A glycine, the one residue without a side chain, lies in a helix at the center of this binding site and leaves room for a binder to press close to the backbone. The target is a LAGLIDADG endonuclease from Bacillaceae, possibly a single domain of it, and the starting design is a helical minibinder of 84 residues. All structures and binding effects described here are computed, not measured.

Target sequence: MITIERVSKVLNHFNIAFTENAVIGLLATWILEKSPRIENGYYSRNTKYGYSVNVDSLMNFLLNRGFTEKEIKEIISA

Starting design: MSKEAIEFYEKLEKILIERGEEEDIPILRKFANTPAGQRFYNFVRAAREGGEYPPSSAKLFYEIDNNDDYKKAFDIIIDILLDQ

Backbone model:
């Protein structure tokens, strides 16, 4: 899994999306797949635990946009 | 606002009624009746139908980040969509 904050930074690097709300929008529309709730994840109501992002879905999203696995892994791991 | 966008927001209102969350409806309607409301529907349609993130979405999310009323509406909508 990977946090929404971290995903926003990855997508910013690739000039795709620039805010956490954009990442949340991608989750809500199923372009990115959510992971089980984690501490400091996204939540809509008063809970400590919220959604995070399935890292494989992020990889697939970036691969489908024409980036290489090598590029993506370097940025996700940085 | 397109007929499809109107139907989208009407379905969200029905869900709010079913949840007993009618106090959120005016916030949702205010957003829906702006150009941002149409852009948000267009984003949802593009994503769900084509797996696309259109470049125009940057303006939408900038507006959401910089307008408290839009942020409130976005949170209402996202809470519903993530539960589905």
């Amino acid at each position: 899994m990977i946090t929404i904050e971290r995903v926003s930074k990855v997508l910013n690097h690739f000039n795709i999306a620039f805010t956490e709300n954009a990442v949340i929008g991608l989750l809500a529309t199923w372009i990115l797949e959510k992971s089980p709730r984690i501490e400091n994840g996204y939540y809509s109501r008063n809970t400590k635990y919220g959604y995070s992002v399935n890292v494989d879905s992020l990889m697939n999203f970036l691969l489908n946009r024409g980036f290489t696995e090598k590029e993506i892994k370097e940025i996700i791991s940085a | 606002m397109s007929k499809e966008a109107i139907e989208f927001y009407e379905k969200l209102e029905k869900i709010l009624i079913e949840r007993g969350e009618e106090e959120d409806i005016p916030i949702l309607r205010k957003f829906a009746n702006t150009p941002a409301g149409q852009r948000f529907y267009n984003f949802v349609r593009a994503a769900r139908e084509g797996g696309e993130y259109p470049p125009s979405s940057a303006k939408l999310f900038y507006e959401i980040d910089n307008n408290d009323d839009y942020k409130k509406a976005f949170d209402i909508i996202i809470d519903i969509l993530l539960d589905q």

The glycine is target Gly25, flanked by Asn21, Ala22, Ile24, Leu26, Ala28 and Thr29. The binder meets this surface mainly with helices 3, 4 and 5 and the loop after helix 3. Each step mutates the reference, meaning the best design so far, and is compared with it. Mutations are always in the binder.

## Step 1: Glu52 and Phe74

With Glu52 to Leu and Phe74 to Lys, predicted affinity is far lower than that of the reference. Loop residue Glu52 only grazes target Ile31, whereas Phe74 in helix 5 rests on target Asn21 and Ile24. The variant has no reliable docked structure. Putting a charge in place of a packed ring is the likelier cause, although the two mutations are not separated.

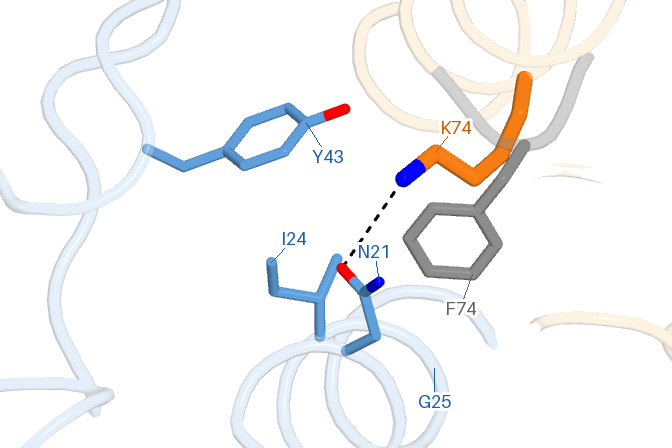
Phe74 to Lys near target Asn21, Ile24 and Gly25, with the old side chain gray, the new one orange and target residues blue. Throughout, dashed lines are the polar contacts of just the one model drawn; the text goes by what most predictions agree on, which may be fewer bonds.

## Step 2: Glu21, Phe61 and Leu82

Glu21 to Ser, Phe61 to Glu and Leu82 to Val make the modelled binder much less sticky toward the target. Binder Glu21, in a loop, has no stable contact here. Phe61 in helix 4 covers target Asn21, Ala22 and Gly25, while Leu82 in helix 5 nestles among target Leu27, Ala28, Tyr42 and Tyr51. No placement of the variant is convincing. A carboxylate is probably costly to bury over Gly25, and valine may be too short to stand in for Leu82.

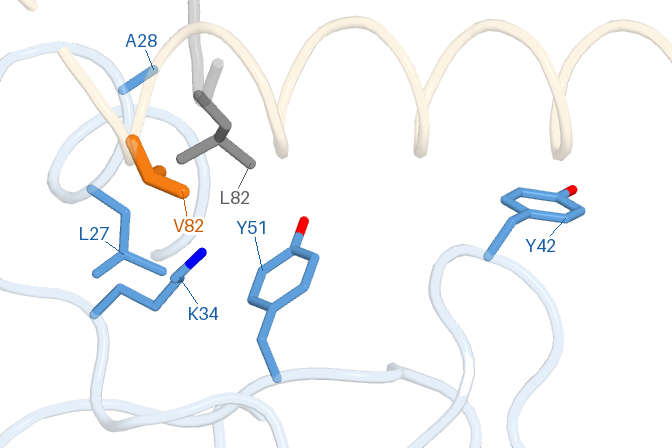
Leu82 to Val among target Leu27, Ala28, Lys34, Tyr42 and Tyr51.

## Step 3: Val44, Phe61 and Leu81

The computed outcome of Val44 to Arg, Phe61 to Tyr and Leu81 to Lys is a less stable complex. Val44 in helix 3 lies against target Thr29, and Leu81 in helix 5 against target Ala28. Both nonpolar contacts receive long, charged side chains, while the ring over Gly25 gains a hydroxyl. The binding geometry becomes uncertain, and any of these polar additions could be responsible.

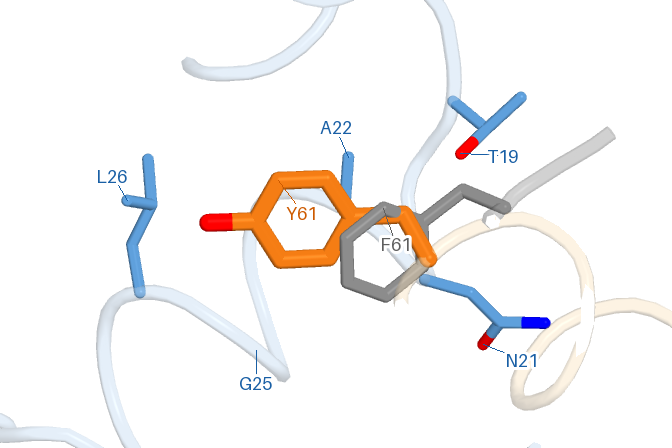
Phe61 to Tyr beside target Asn21, Ala22 and Gly25.

## Step 4: Ile64 and Phe74

Ile64 to Phe with Phe74 to Lys is a predicted loss for binding. Ile64 in helix 4 only brushes target Asn21, and lysine again replaces the ring on target Asn21 and Ile24. The variant does not dock reliably, so an aromatic residue at 64 apparently cannot make up for the change at 74.

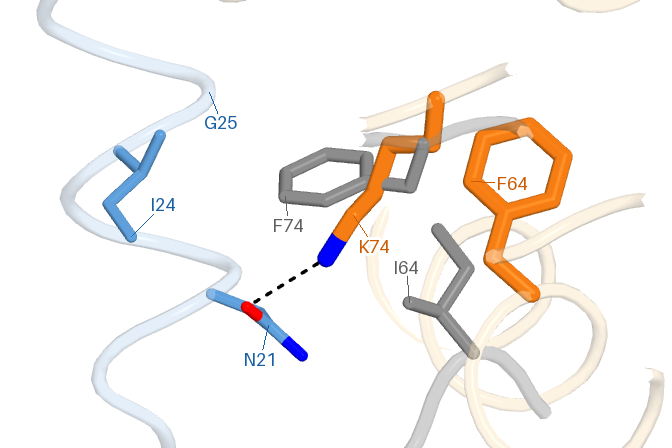
Phe74 to Lys and Ile64 to Phe near target Asn21, Ile24 and Gly25.

## Step 5: Gly51, Glu52 and Phe74

When Gly51 to Phe, Glu52 to Ile and Phe74 to Met are applied, contact with the target is expected to weaken sharply. Both loop residues sit at the edge of target Ile31, but the bulkier, nonpolar replacements yield no well-defined complex. Methionine keeps position 74 hydrophobic without supplying a flat face, and losing Gly51 may also strain the loop.

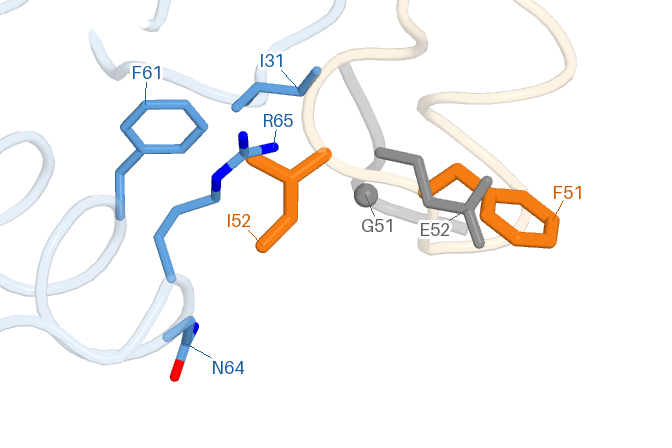
Glu52 to Ile and Gly51 to Phe near target Ile31, Phe61, Asn64 and Arg65.

## Step 6: Ile78

The Ile78 to Val variant has a higher predicted affinity than the reference. In helix 5, isoleucine touches target Ile24 and Tyr42, whereas valine touches Ile24 and Ala28. Removing one carbon while keeping the branched, nonpolar character plausibly lets the helix settle closer to the target. This mutation acts alone, so the gain is its own, and the variant becomes the reference.

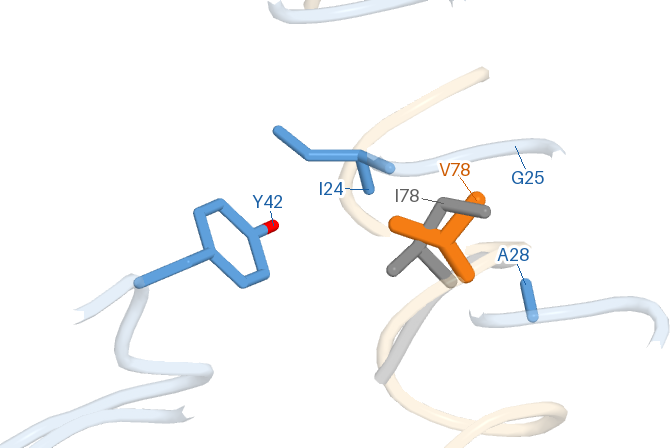
Ile78 to Val beside target Ile24, Gly25, Ala28 and Tyr42.

## Step 7: Glu21, Ala47 and Val78

Glu21 to Lys, Ala47 to Val and Val78 to Met render the binder far less sticky in the prediction. In the current reference, binder Glu21 forms a salt bridge with target Arg45, which lysine would repel. Ala47 in helix 3 fits against target Thr29 and Ile31, and Val78 against Ile24 and Ala28, so larger side chains may crowd both places. With no trustworthy structure for the variant, these explanations remain inferences.

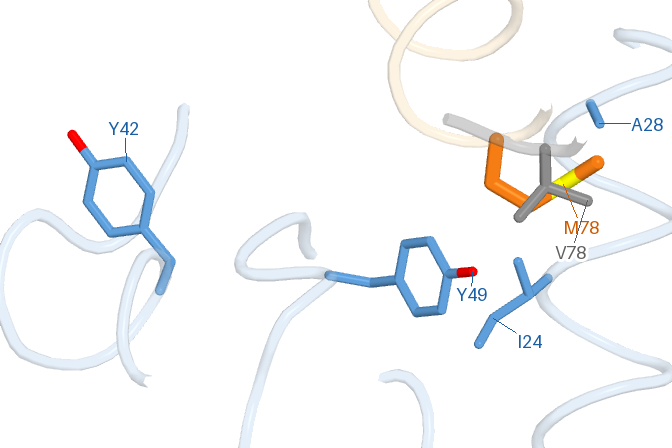
Val78 to Met near target Ile24, Ala28 and Tyr42.

## Step 8: Tyr62 and Lys72

Tyr62 to Ile with Lys72 to Ala stabilizes the modelled complex. Tyr62 in helix 4 has no lasting contact, while isoleucine lightly touches target Phe18 and Thr19. Position 72 in helix 5 stays clear of the target. Elsewhere, binder Ala58 gains packing on target Phe18 and Asp79 on target Arg45, while Ile64 eases off target Asn21. A small adjustment of the whole interface may explain the gain, and both mutations are carried forward.

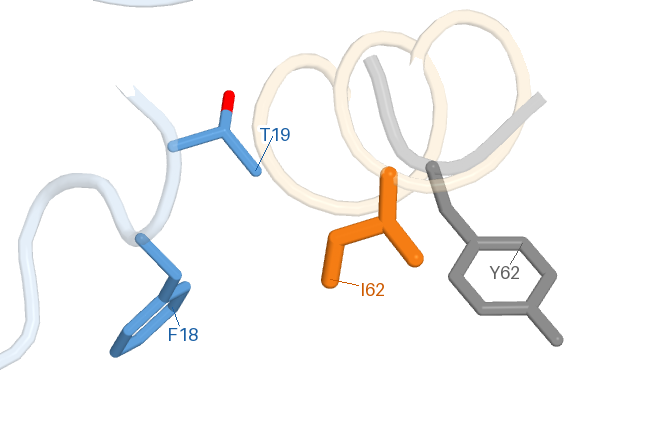
Tyr62 to Ile beside target Phe18 and Thr19.

## Step 9: Asn33, Arg45, Glu52 and Pro54

The binder mutations Asn33 to Ala, Arg45 to Val, Glu52 to Lys and Pro54 to Thr are together a predicted gain for binding. Lys52 skims target Ile31 just as glutamate does, and the other positions, in helix 2, helix 3 and the following loop, make no persistent contact before or after. Phe74 now extends onto target Gly25, while Ala58 leaves target Phe18. The effect appears indirect and cannot be assigned to one mutation. All four enter the reference.

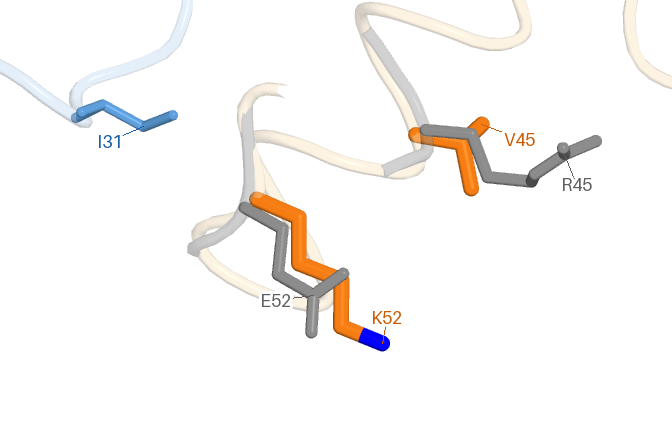
Glu52 to Lys and Arg45 to Val, with target Ile31.

## Step 10: Phe61, Phe74 and Asp75

With Phe61 to Val, Phe74 to Leu and Asp75 to Glu in place, predicted binding weakens greatly. Both phenylalanines lie over target Asn21 and Gly25 in the reference, and Asp75 in helix 5 hydrogen-bonds to target Tyr42. The variant finds no dependable binding mode. Smaller aliphatic side chains probably leave the space above the glycine unfilled, and the longer glutamate may misplace the hydrogen bond.

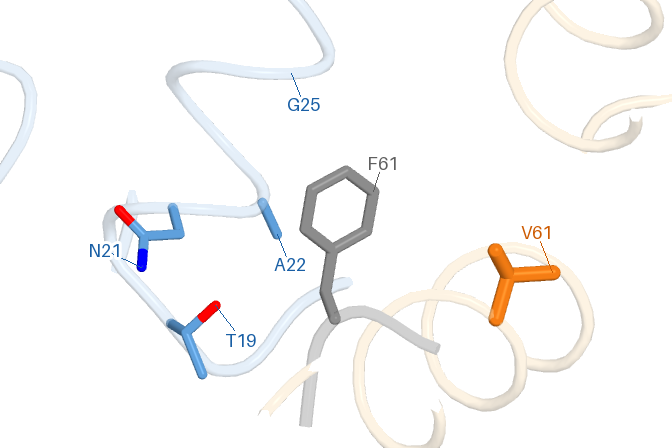
Phe61 to Val near target Asn21, Ala22 and Gly25, with the variant laid onto the earlier design's pose.

## Step 11: Arg48 and Tyr53

For Arg48 to Tyr with Tyr53 to Leu, computed affinity falls far below that of the reference. Arg48 in helix 3 hydrogen-bonds to the backbone of target Ala28 and lies along Thr29 and Trp30, whereas tyrosine only grazes Ala28 and Trp30. Loop residue Tyr53 sits on target Ile16, Ala17 and Leu26 and makes a backbone hydrogen bond with target Arg65, whereas leucine barely reaches Ile16 and Leu26.

Binder Val44 also loses target Thr29. New contacts from Phe43 to target Leu26, and from Ile64 and Lys71 to target Asn21, do not compensate. Both original side chains combine reach with hydrogen bonding, which the replacements seem unable to reproduce.

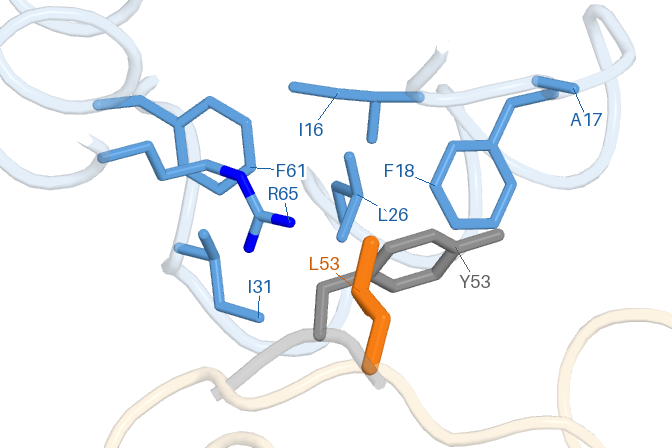
Tyr53 to Leu near target Ile16, Ala17, Leu26 and Arg65.

## Step 12: Arg48, Phe61, Ile64 and Val78

Arg48 to Thr, Phe61 to Ser, Ile64 to His and Val78 to Trp leave the modelled binder much less sticky. Threonine is likely too short for the hydrogen bond to target Ala28, serine would uncover Gly25, and histidine alters a marginal contact with Asn21. Tryptophan is probably too large for the space Val78 now occupies between target Ile24, Ala28 and Tyr42. No credible complex emerges to distinguish these effects.

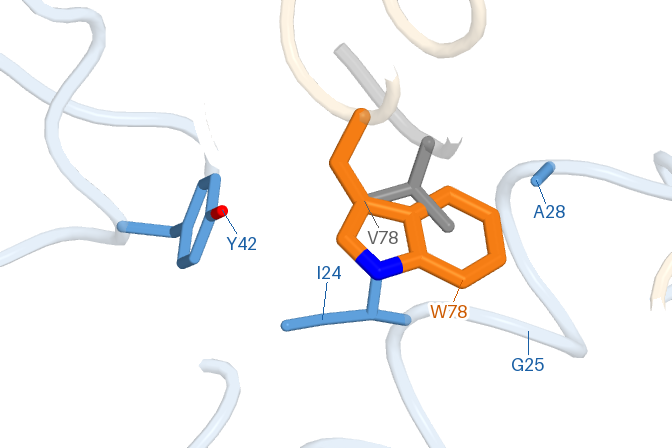
Val78 to Trp beside target Ile24, Gly25, Ala28 and Tyr42.

## Step 13: Asp65, Phe74 and Leu81

The predicted outcome of Asp65 to Ser, Phe74 to Met and Leu81 to Phe is a strongly destabilized complex. Asp65 in helix 4 leans on target Thr19 and hydrogen-bonds to Asn21, a partner serine may not reach. Methionine removes the ring from target Ile24 and Gly25, and phenylalanine adds bulk against Ala28. The variant's position is unresolved, so the share of each mutation is unknown.

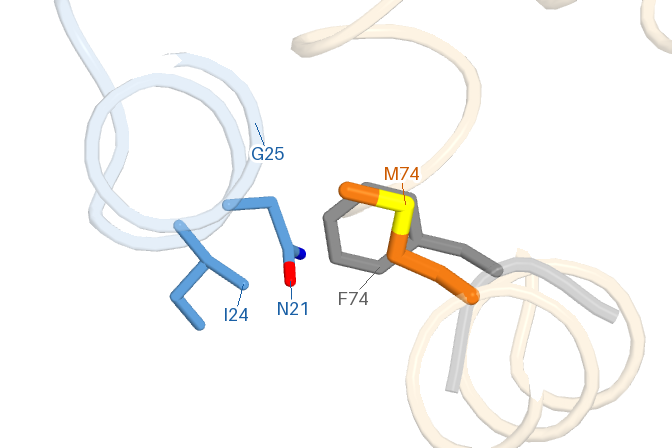
Phe74 to Met near target Asn21, Ile24 and Gly25.

## Step 14: Glu10, Gly50 and Ser57

Glu10 to Asn, Gly50 to Tyr and Ser57 to His amount to a computed gain for binding. These positions, in helices 1, 3 and 4 respectively, have no steady contact with the target in either form. Binder Ala58, next to His57, regains its packing on target Phe18, but the contacts otherwise do not explain the result. The variant becomes the reference.

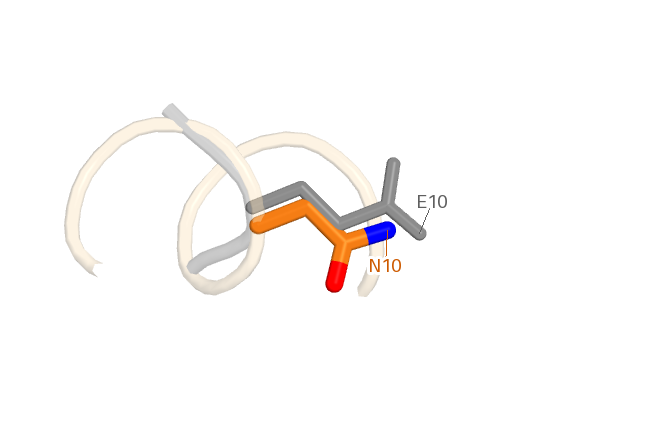
Glu10 to Asn, with no target residue close enough to be drawn.

## Step 15: Gln38 and Asp68

When Gln38 to Glu and Asp68 to Glu are applied, predicted binding stays about the same. Neither position, in helix 3 or helix 5, engages the target before or after, which is consistent with tolerance of these conservative changes. The reference is retained.

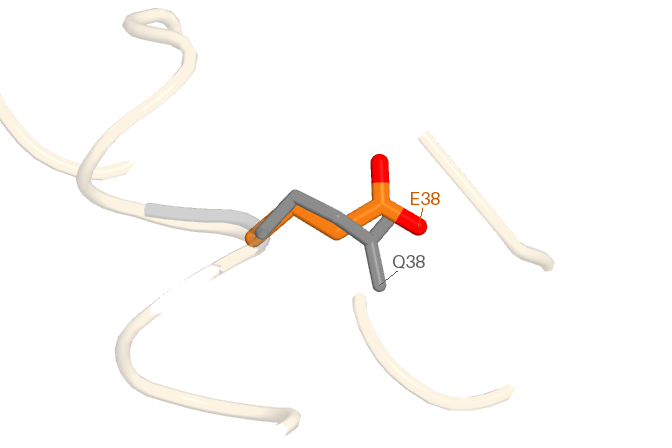
Gln38 to Glu, with no target residue near enough to be shown.

## Step 16: Glu49 and Lys59

The variant with Glu49 to Lys and Lys59 to Gln has about the same predicted affinity as the reference. Both positions, in helices 3 and 4, remain off the interface despite their altered charge. Phe74 loses its contact with target Gly25 at no evident cost. Neither mutation is kept.

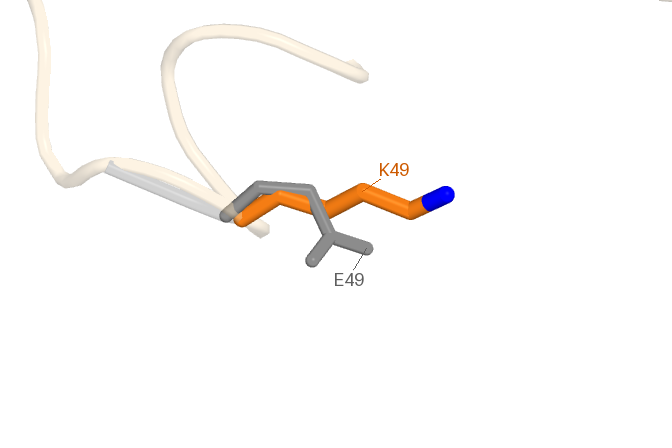
Glu49 to Lys, with no target residue within drawing range.

## Step 17: Phe43 and Phe74

Phe43 to Glu and Phe74 to Val make the binder far less sticky in the model. Phe43 in helix 3 spans target Gly25, Leu26 and Thr29, and Phe74 covers Asn21, Ile24 and Gly25. The variant cannot be placed with confidence, plausibly because one ring gives way to a charge and the other to a much shorter side chain.

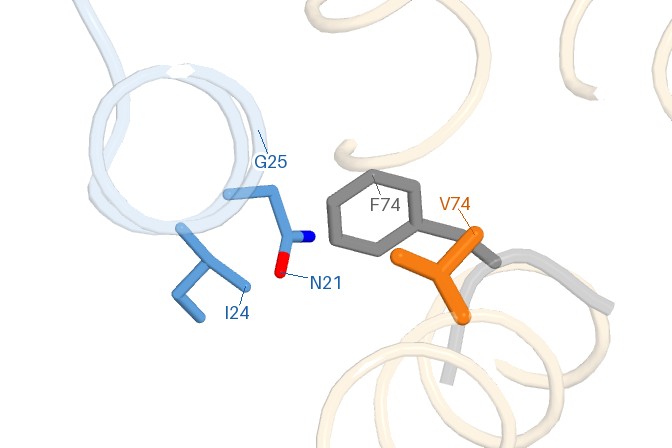
Phe74 to Val near target Asn21, Ile24 and Gly25.

## The resulting design

The best design is the one from step 14, which accumulates the mutations of steps 6, 8, 9 and 14. It is predicted to bind far better than the start, with a confidently modelled interface.

Final design: MSKEAIEFYNKLEKILIERGEEEDIPILRKFAATPAGQRFYNFVVAAREYGKYTPSHAKLFIEIDNNDDYKAAFDIIVDILLDQ

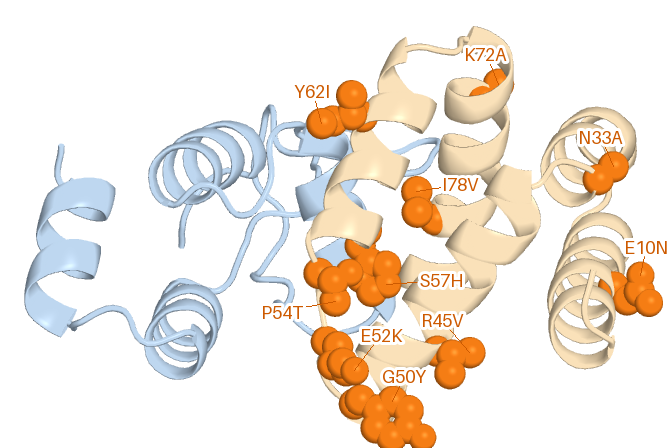
The whole final complex, with the target pale blue, the binder pale orange and side chains that differ from the start as orange spheres.

The predictions favor flat, nonpolar rings around target Gly25, supplied by binder Phe43, Phe61 and Phe74. Every variant that replaces one of them fares worse, although each also carries other mutations. Beside the rings, they favor compact hydrophobic residues: Val44 and Ala47 at target Thr29, Leu81 at Ala28, and Leu82 among Leu27, Ala28, Tyr42 and Tyr51. The only individually tested preference is valine over isoleucine at 78, against target Ile24 and Ala28.

Around this core, the favored design keeps Tyr53 on target Ile16, Ala17 and Leu26, and hydrogen bonds from Arg48 to the target Ala28 backbone, Asp65 to target Asn21 and Asp79 to target Ser44. Acidic Glu21 and Asp24 pair with target Arg45. The predictions argue against placing charge in the core, shrinking the rings, enlarging positions 47 and 78, or giving up the peripheral hydrogen bonds and salt bridges. They leave the most freedom at positions with little or no target contact, where the combinations tried on their own are neutral or helpful.